# Swapping side chains on a nanobody against a SnoaL-like protein

The target was a SnoaL-like domain-containing protein from Bacteroidota.

Target sequence: MNTQQVANRLVELCRQGENMQALKELYAQDIVSKEMPGSPNEVTSGIDAVIKKSEDWYASVEEYHGGEISEPVVAENHFSCTMKMDCTFKEQGRMQIEEVCVYKVNDGKITEEQFFYSMPN

Starting nanobody, numbered sequentially rather than by an antibody scheme: EVQLVESGGGVVQPGGSLRLSCAASGFTVSSFMMYWYRQAAGIERELIASIGIQNIAEYVDSVKGRFTISRDNSENTMYLQMNSLRAEDTGLYYCARRDPRETADHDDDDLEYLYWGQGTLVTVSS

Predicted structure:
Amino acid sequence: MNTQQVANRLVELCRQGENMQALKELYAQDIVSKEMPGSPNEVTSGIDAVIKKSEDWYASVEEYHGGEISEPVVAENHFSCTMKMDCTFKEQGRMQIEEVCVYKVNDGKITEEQFFYSMPN
Amino acid sequence: EVQLVESGGGVVQPGGSLRLSCAASGFTVSSFMMYWYRQAAGIERELIASIGIQNIAEYVDSVKGRFTISRDNSENTMYLQMNSLRAEDTGLYYCARRDPRETADHDDDDLEYLYWGQGTLVTVSS
């Protein structure tokens, strides 16, 4: 799959609520996942660790109220999209999350992901 | 109004299987974390399984590998498939969902913040 095809498939799966399937289908074994500097799990390496991070995140959600994912924007071996979610978390209450997601593709698999969002000082 | 109705309990021999159902109304099962609890005579209800968004399921060690939690969104129903049943699995089984009251200070073990069904009795007898 080329970068455009990977981008379209990721967005398709996430819109269908198949986010864990997207990890299994589209991510490289040596995936590197990056959050904002200074955040918990700032860098997570390897597919098993990224799956664990995602499982823990979903387990922290008490109620999902809805979300939105943009069409992807592709440039050579990178693509980006925005993701919005409205969730009630067990420990934090209801929050609205909006982030820019940037992905690097190599040999038809996502090898890097980075998430960008505002952090309190 | 939130309602939960458990069914599928019964008498079964050790090693047997039962499938419990939790029919929900007043909310969409796929949008909430949901739980199965059981209560043996003389003890408090205990959490045995949970299922969250993306169908992420967790189990206590005593049922792991034998019980499977699942959901059918088209029927708005949660299930508990119980295999390899043992005498110690005897008890009243409840499905539950968290009360939407704000409580960042409360966890899944706080029974007073859960909506409950009536329970369905499972008896495993030799």

Every structure and outcome here came from a model's prediction, not from an experiment.

## Round 1: Tyr35 to Thr, Ala104 to Leu

The nanobody's Tyr35, in CDR1, hydrogen-bonded to target Glu62, while Ala104 in CDR3 rested against target Glu91. Predicted binding fell sharply with these swaps, and the model could not place the variant reliably. Threonine was probably too short to reach Glu62, though leucine may have shared the blame.

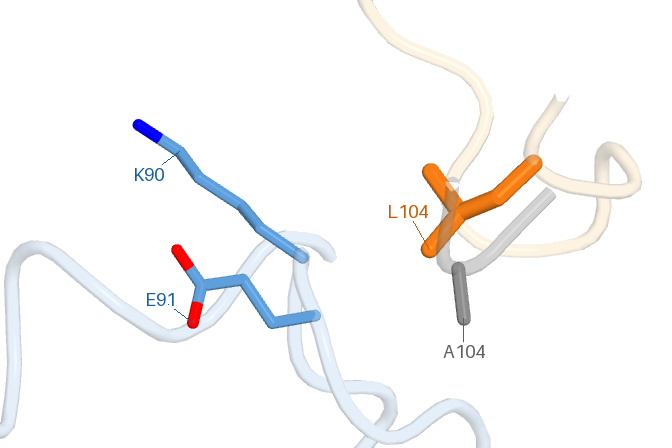
Ala104 to Leu, overlaid on the earlier pose near target Lys90 and Glu91, with the old side chain gray, the new one orange and target residues blue. The close-ups each come from a single predicted structure, whose polar contacts are dashed; some don't hold up in repeat predictions, and the text doesn't count them.

## Round 2: Met33 to Thr

Met33 in CDR1 lay against target Ala59, Glu62 and Lys90, and its backbone hydrogen-bonded to that of Glu62. With threonine introduced, the predicted verdict was severe impairment, with no dependable binding position. In this setting, the shorter side chain may have left a gap that methionine had filled.

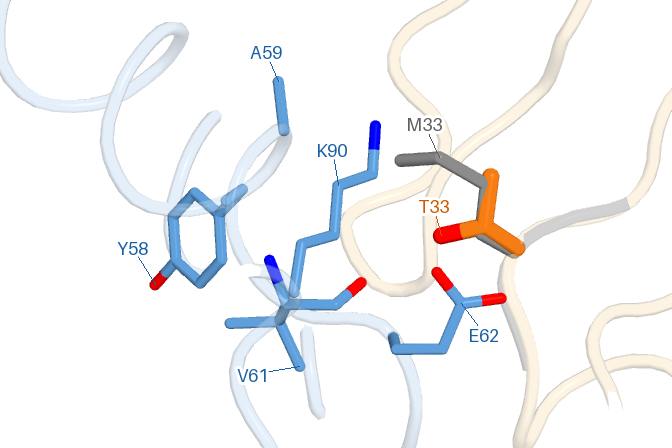
Met33 to Thr, overlaid on the earlier pose beside target Ala59, Val61, Glu62 and Lys90.

## Round 3: Phe32 to Ala, Gln54 to Met

Phe32 in CDR1 touched target Glu63. Gln54 in CDR2 hydrogen-bonded to the target backbone at Gly17, Asn19 and Met20, and to the Asn19 side chain. The model said the pair greatly weakened the interface, leaving its geometry uncertain. Methionine lacks glutamine's amide and probably could not sustain that network, but losing the aromatic ring may also have hurt.

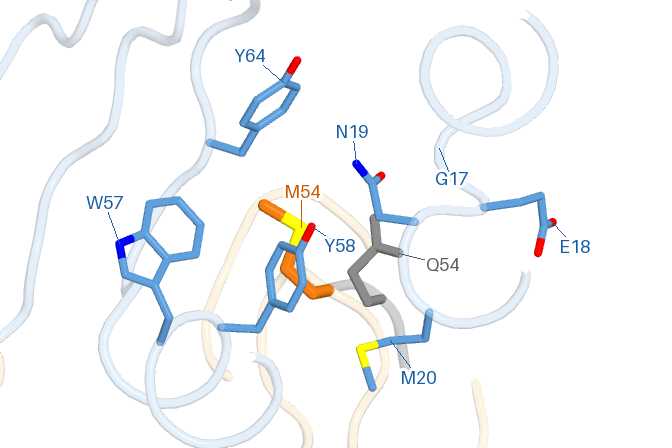
Gln54 to Met, overlaid on the earlier pose among target Gly17, Asn19, Met20 and Tyr58.

## Round 4: Phe32 to Met, Ala104 to Asp

The nanobody's Phe32 and Ala104 leaned on target Glu63 and Glu91, respectively. Against the target, the swaps made for an essentially unchanged predicted binder, so the start remained the running best. Met32 still touched Glu63, Asp104 had no lasting partner, and nanobody Ile56 lost contact with target Met20. Apparently neither the ring nor the Glu91 contact was essential.

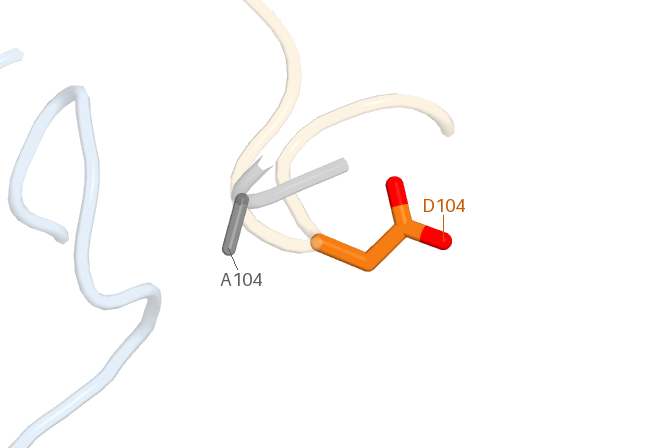
Ala104 to Asp, with the old binder overlaid on the new pose and no target residue close enough to draw.

## Round 5: Phe32 to Pro, Ile56 to Tyr

Phe32 met target Glu63, while Ile56 in CDR2 sat against the target's helical residues Met20 and Glu55. Computed binding went far down, and no clear pose emerged. Proline might have distorted CDR1 between two residues that bonded to the target backbone, or tyrosine might have crowded the helices.

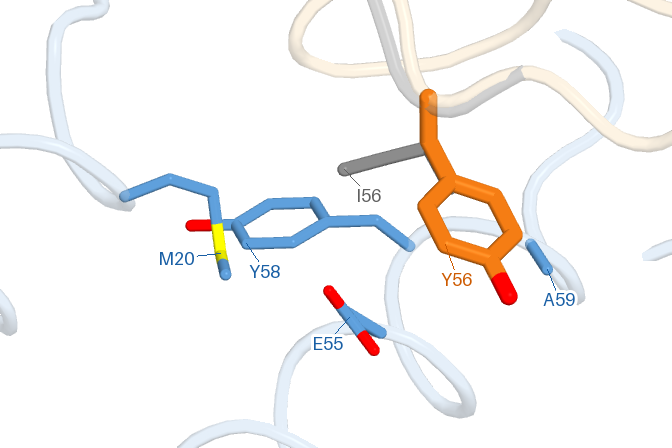
Ile56 to Tyr, overlaid on the earlier pose near target Met20, Glu55 and Tyr58.

## Round 6: Met33 to Val, Ile53 to Tyr

Met33 spanned target Ala59, Glu62 and Lys90, and Ile53 in CDR2 nestled against target Tyr58 and Val61. Once both swaps were in, the model's verdict was much poorer binding, with no trustworthy placement. Valine may have left a hollow, while tyrosine may have been too bulky for the hydrophobic patch.

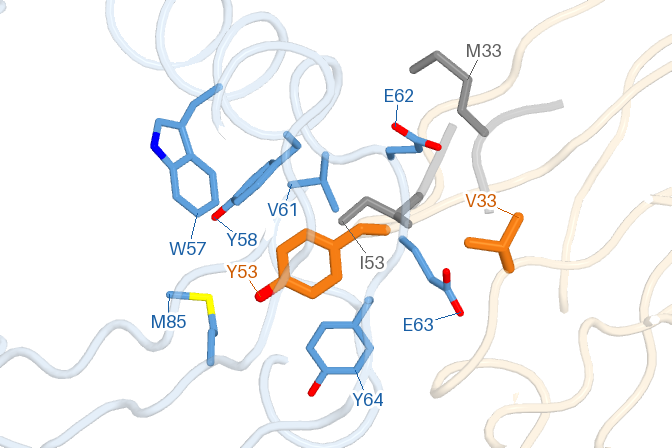
Ile53 to Tyr and Met33 to Val, with target Tyr58, Val61, Glu62 and Tyr64.

## Round 7: Tyr35 to Trp, Arg98 to Phe

Both nanobody residues held target Glu62, Tyr35 through a hydrogen bond and CDR3's Arg98 through a salt bridge. According to the model, the swaps badly weakened the interface, and the pose became uncertain. Removing a hydroxyl and a positive charge together probably left the carboxylate short of partners.

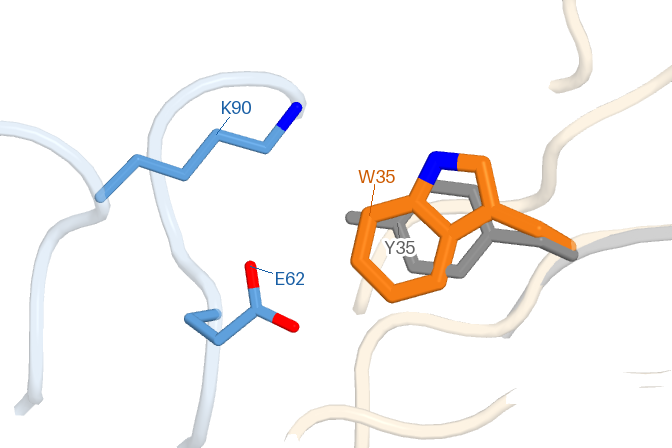
Tyr35 to Trp, overlaid on the earlier pose beside target Glu62 and Lys90.

## Round 8: Gly52 to Gln

Gly52 in CDR2 had no consistent contact with the target. Glutamine made for a far worse predicted binder, one the model could not dock with confidence. The added side chain may have lacked room among its neighbours in the starting design.

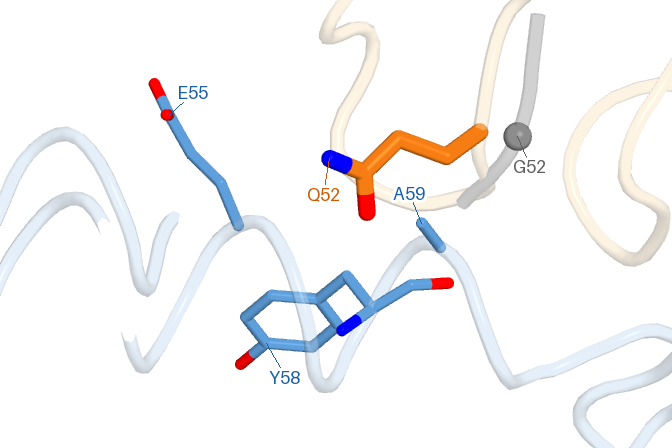
Gly52 to Gln, near target Glu55, Tyr58 and Ala59.

## Round 9: Ile53 to Val, Arg98 to Tyr

Ile53 pressed against target Tyr58 and Val61, and Arg98 paired with target Glu62. Expected binding dropped steeply, leaving no reliable complex to inspect. Valine offers less hydrophobic surface and tyrosine cannot form a salt bridge, so either swap could have been responsible.

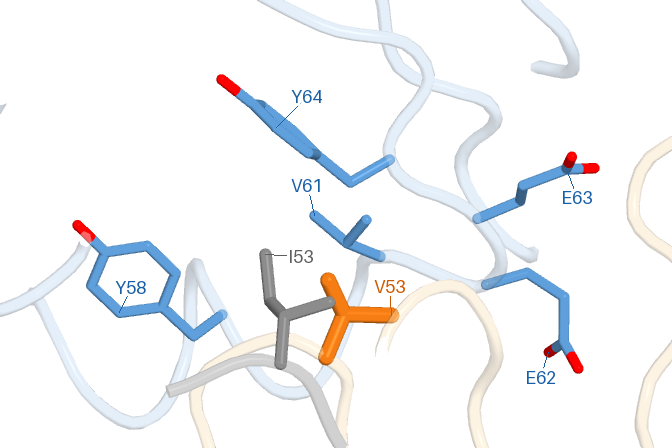
Ile53 to Val, overlaid on the earlier pose beside target Tyr58, Val61 and Tyr64.

## Round 10: Phe32 to Arg, His106 to Asp

Phe32 rested on target Glu63, while His106 in CDR3 only grazed target Lys90. With these swaps introduced, the predicted verdict was improvement, and both entered the running best.

Arg32 formed salt bridges with Glu62 and Glu63 on a target strand, whereas Asp106 made no stable contact. Nanobody Ile56 and Arg98 lost their packing against target Met20 and Glu62, respectively. A positive charge suited to the acidic pair was the likeliest explanation, although neither swap was tested alone.

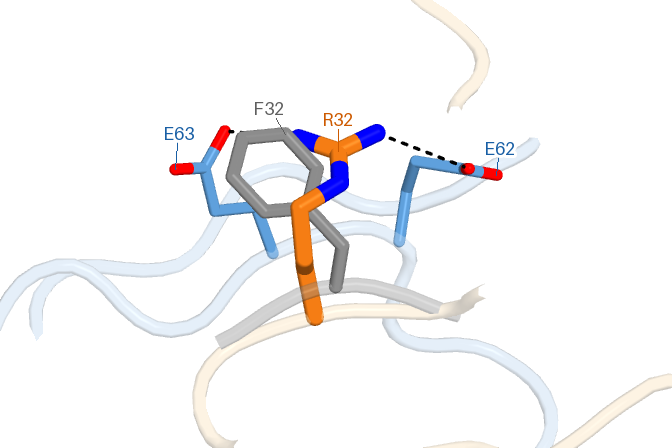
Phe32 to Arg, beside target Glu62 and Glu63.

## Round 11: Met33 to Thr, Gly52 to Gln

In the running best, Met33 touched target Glu62 and Lys90 and kept its backbone bond to Glu62, while Gly52 had no regular partner. The model said this pair strengthened the interface, and both swaps were carried forward.

Thr33 retained those contacts and added a hydrogen bond to the backbone of target Val61. Gln52 lay against target Ala59 and hydrogen-bonded to Lys90, though nanobody Ile56 lost touch with target Tyr58. Each swap alone had been very damaging in the starting design. Perhaps the smaller threonine made room for glutamine, which in turn filled the vacated space. The presence of Arg32 and Asp106 could also have mattered.

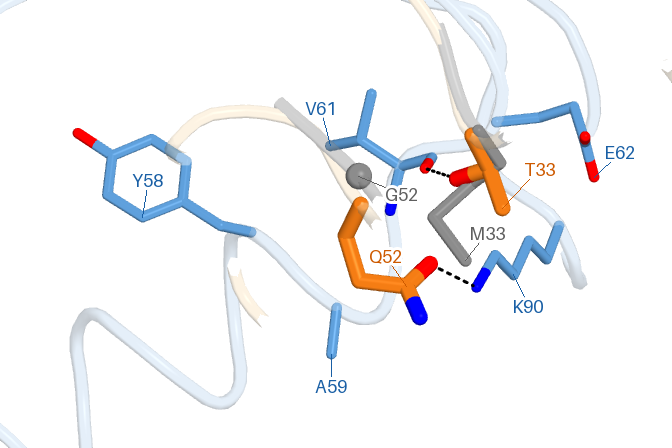
Met33 to Thr and Gly52 to Gln, with target Ala59, Val61, Glu62 and Lys90.

## Round 12: Val29 to Leu

Val29 in CDR1 made no persistent target contact. Leucine made for a predicted binder of about the same quality and was not kept. It also stayed clear of the target, which probably explained the tolerance, although nanobody Arg98 gained a salt bridge to target Glu62.

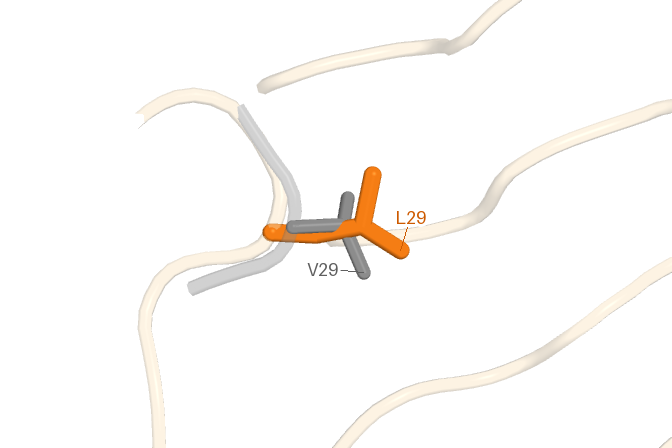
Val29 to Leu, with no target residue near enough to show.

## Round 13: Ile56 to Val

Ile56 in the running best leaned on target Glu55. Modelled binding went down sharply with this small trim, so isoleucine stayed. Val56 touched target Met20 and Tyr58 as well as Glu55, so the contacts did not explain the loss.

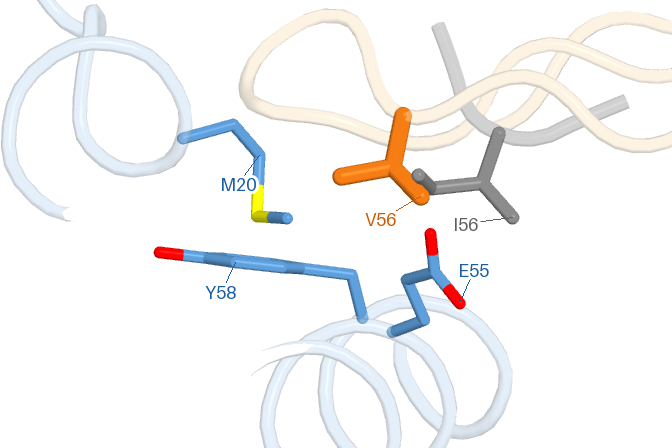
Ile56 to Val, among target Met20, Glu55 and Tyr58.

## Round 14: Leu114 to Phe

Leu114 in CDR3 had no lasting hold on the target. When phenylalanine was introduced, the computed verdict was better binding, giving a new running best. Phe114 made no stable contact either, but nanobody Arg98 regained its salt bridge with target Glu62. The ring may have steadied CDR3, though the same bridge had appeared in round 12 without benefit, leaving the cause uncertain.

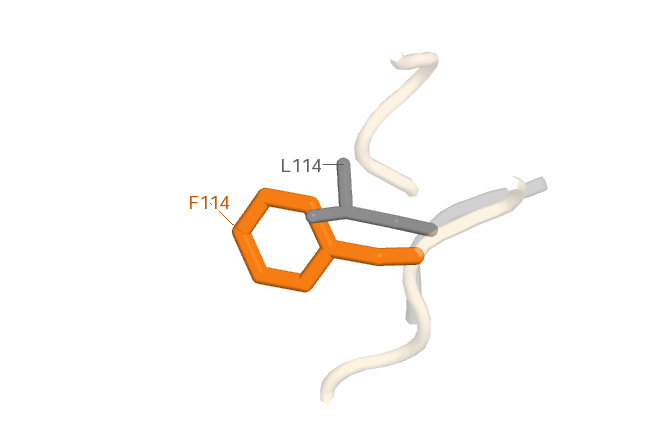
Leu114 to Phe, with no target residue within drawing distance.

## Round 15: Arg32 to Ser, Gln52 to Asn

Arg32 formed salt bridges to target Glu62 and Glu63, while Gln52 touched target Tyr58 and Ala59 and hydrogen-bonded to Lys90. The model said the swaps severely weakened the interface, and it found no convincing pose. Serine's lack of charge, asparagine's shorter reach, or both probably accounted for this.

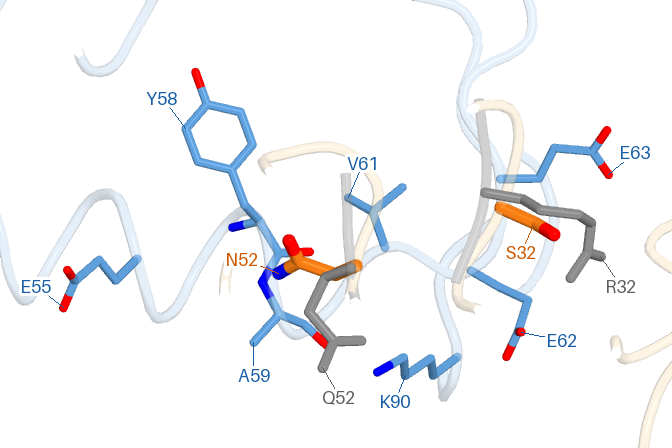
Gln52 to Asn and Arg32 to Ser, overlaid on the earlier pose near target Ala59, Glu62, Glu63 and Lys90.

## Round 16: Thr33 to Arg

Thr33 bonded to the target backbone at Val61 and Glu62 and sat against Lys90. Arginine made for a much worse predicted binder. It kept the Glu62 backbone bond and traded the Val61 bond for one to target Ala59, but brought its positive charge close to Lys90. Nanobody Ile53 also lost contact with target Tyr64. Repulsion and crowding were plausible causes.

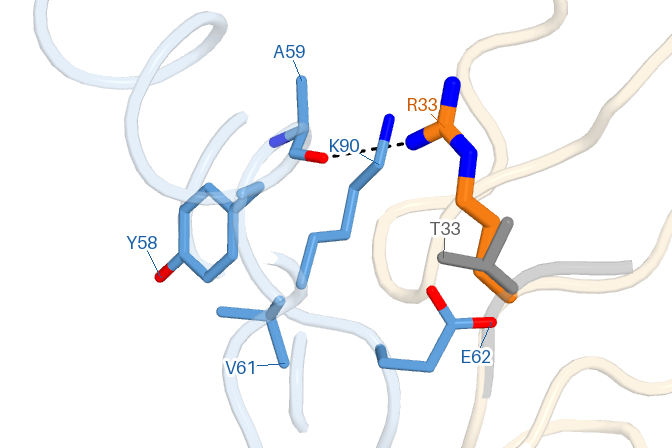
Thr33 to Arg, beside target Ala59, Val61, Glu62 and Lys90.

## Round 17: Val29 to Leu, Ala104 to Pro

Neither Val29 nor Ala104 consistently touched the target in the running best. Predicted binding stayed roughly put, and the swaps were not kept. The new residues also lacked stable contacts, suggesting that these positions contributed little directly.

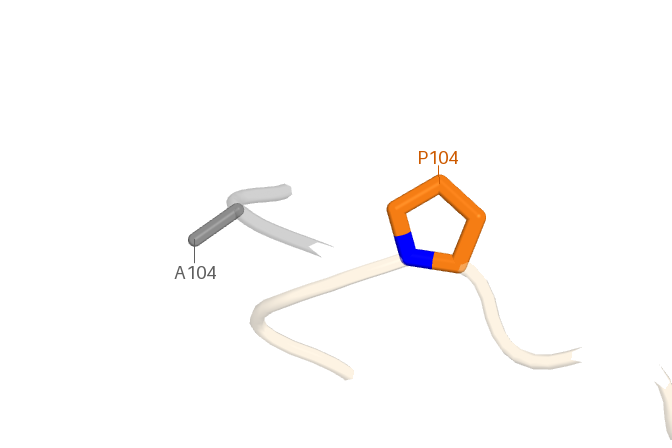
Ala104 to Pro, with the old binder overlaid on the new pose and no target residue close enough to draw.

## What the predictions favored

The overall best was the round 14 design, carrying Phe32 to Arg, Met33 to Thr, Gly52 to Gln, His106 to Asp and Leu114 to Phe. It ranked far above the start, with a confidently predicted interface.

Final sequence: EVQLVESGGGVVQPGGSLRLSCAASGFTVSSRTMYWYRQAAGIERELIASIQIQNIAEYVDSVKGRFTISRDNSENTMYLQMNSLRAEDTGLYYCARRDPRETADDDDDDLEYFYWGQGTLVTVSS

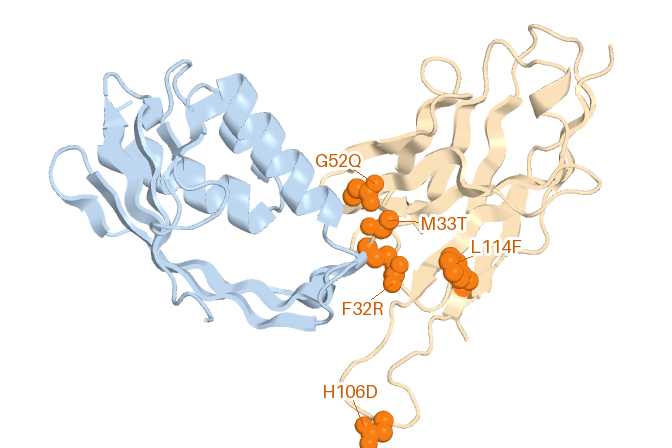
The final complex, with the target pale blue, the nanobody pale orange and side chains that differ from the start as orange spheres.

The predictions favored a binder that surrounded target Glu62 with positive charges and hydrogen-bond donors: Arg32, which also reached Glu63, along with Tyr35 and Arg98. The backbones of nanobody Ser31 and Thr33 paired with the target strand at Tyr64 and Glu62. Small, polar Thr33 and the long amide of Gln52, reaching target Lys90, were favored as a pair.

In CDR2, the preferred design kept hydrophobic Ile53 against target Tyr58, Val61 and Tyr64, the Gln54 amide bonded to the target backbone around Asn19, and isoleucine rather than valine at position 56. Away from the contact surface, Phe114 was favored, while nanobody positions 29 and 104 tolerated some variation.

The predictions argued against a positive charge at position 33 beside target Lys90, and against adding Thr33 or Gln52 singly to the starting design. They also disfavored combinations that stripped Glu62 of its partners, removed the Gln54 amide, or put proline at 32 or tyrosine at 53 or 56.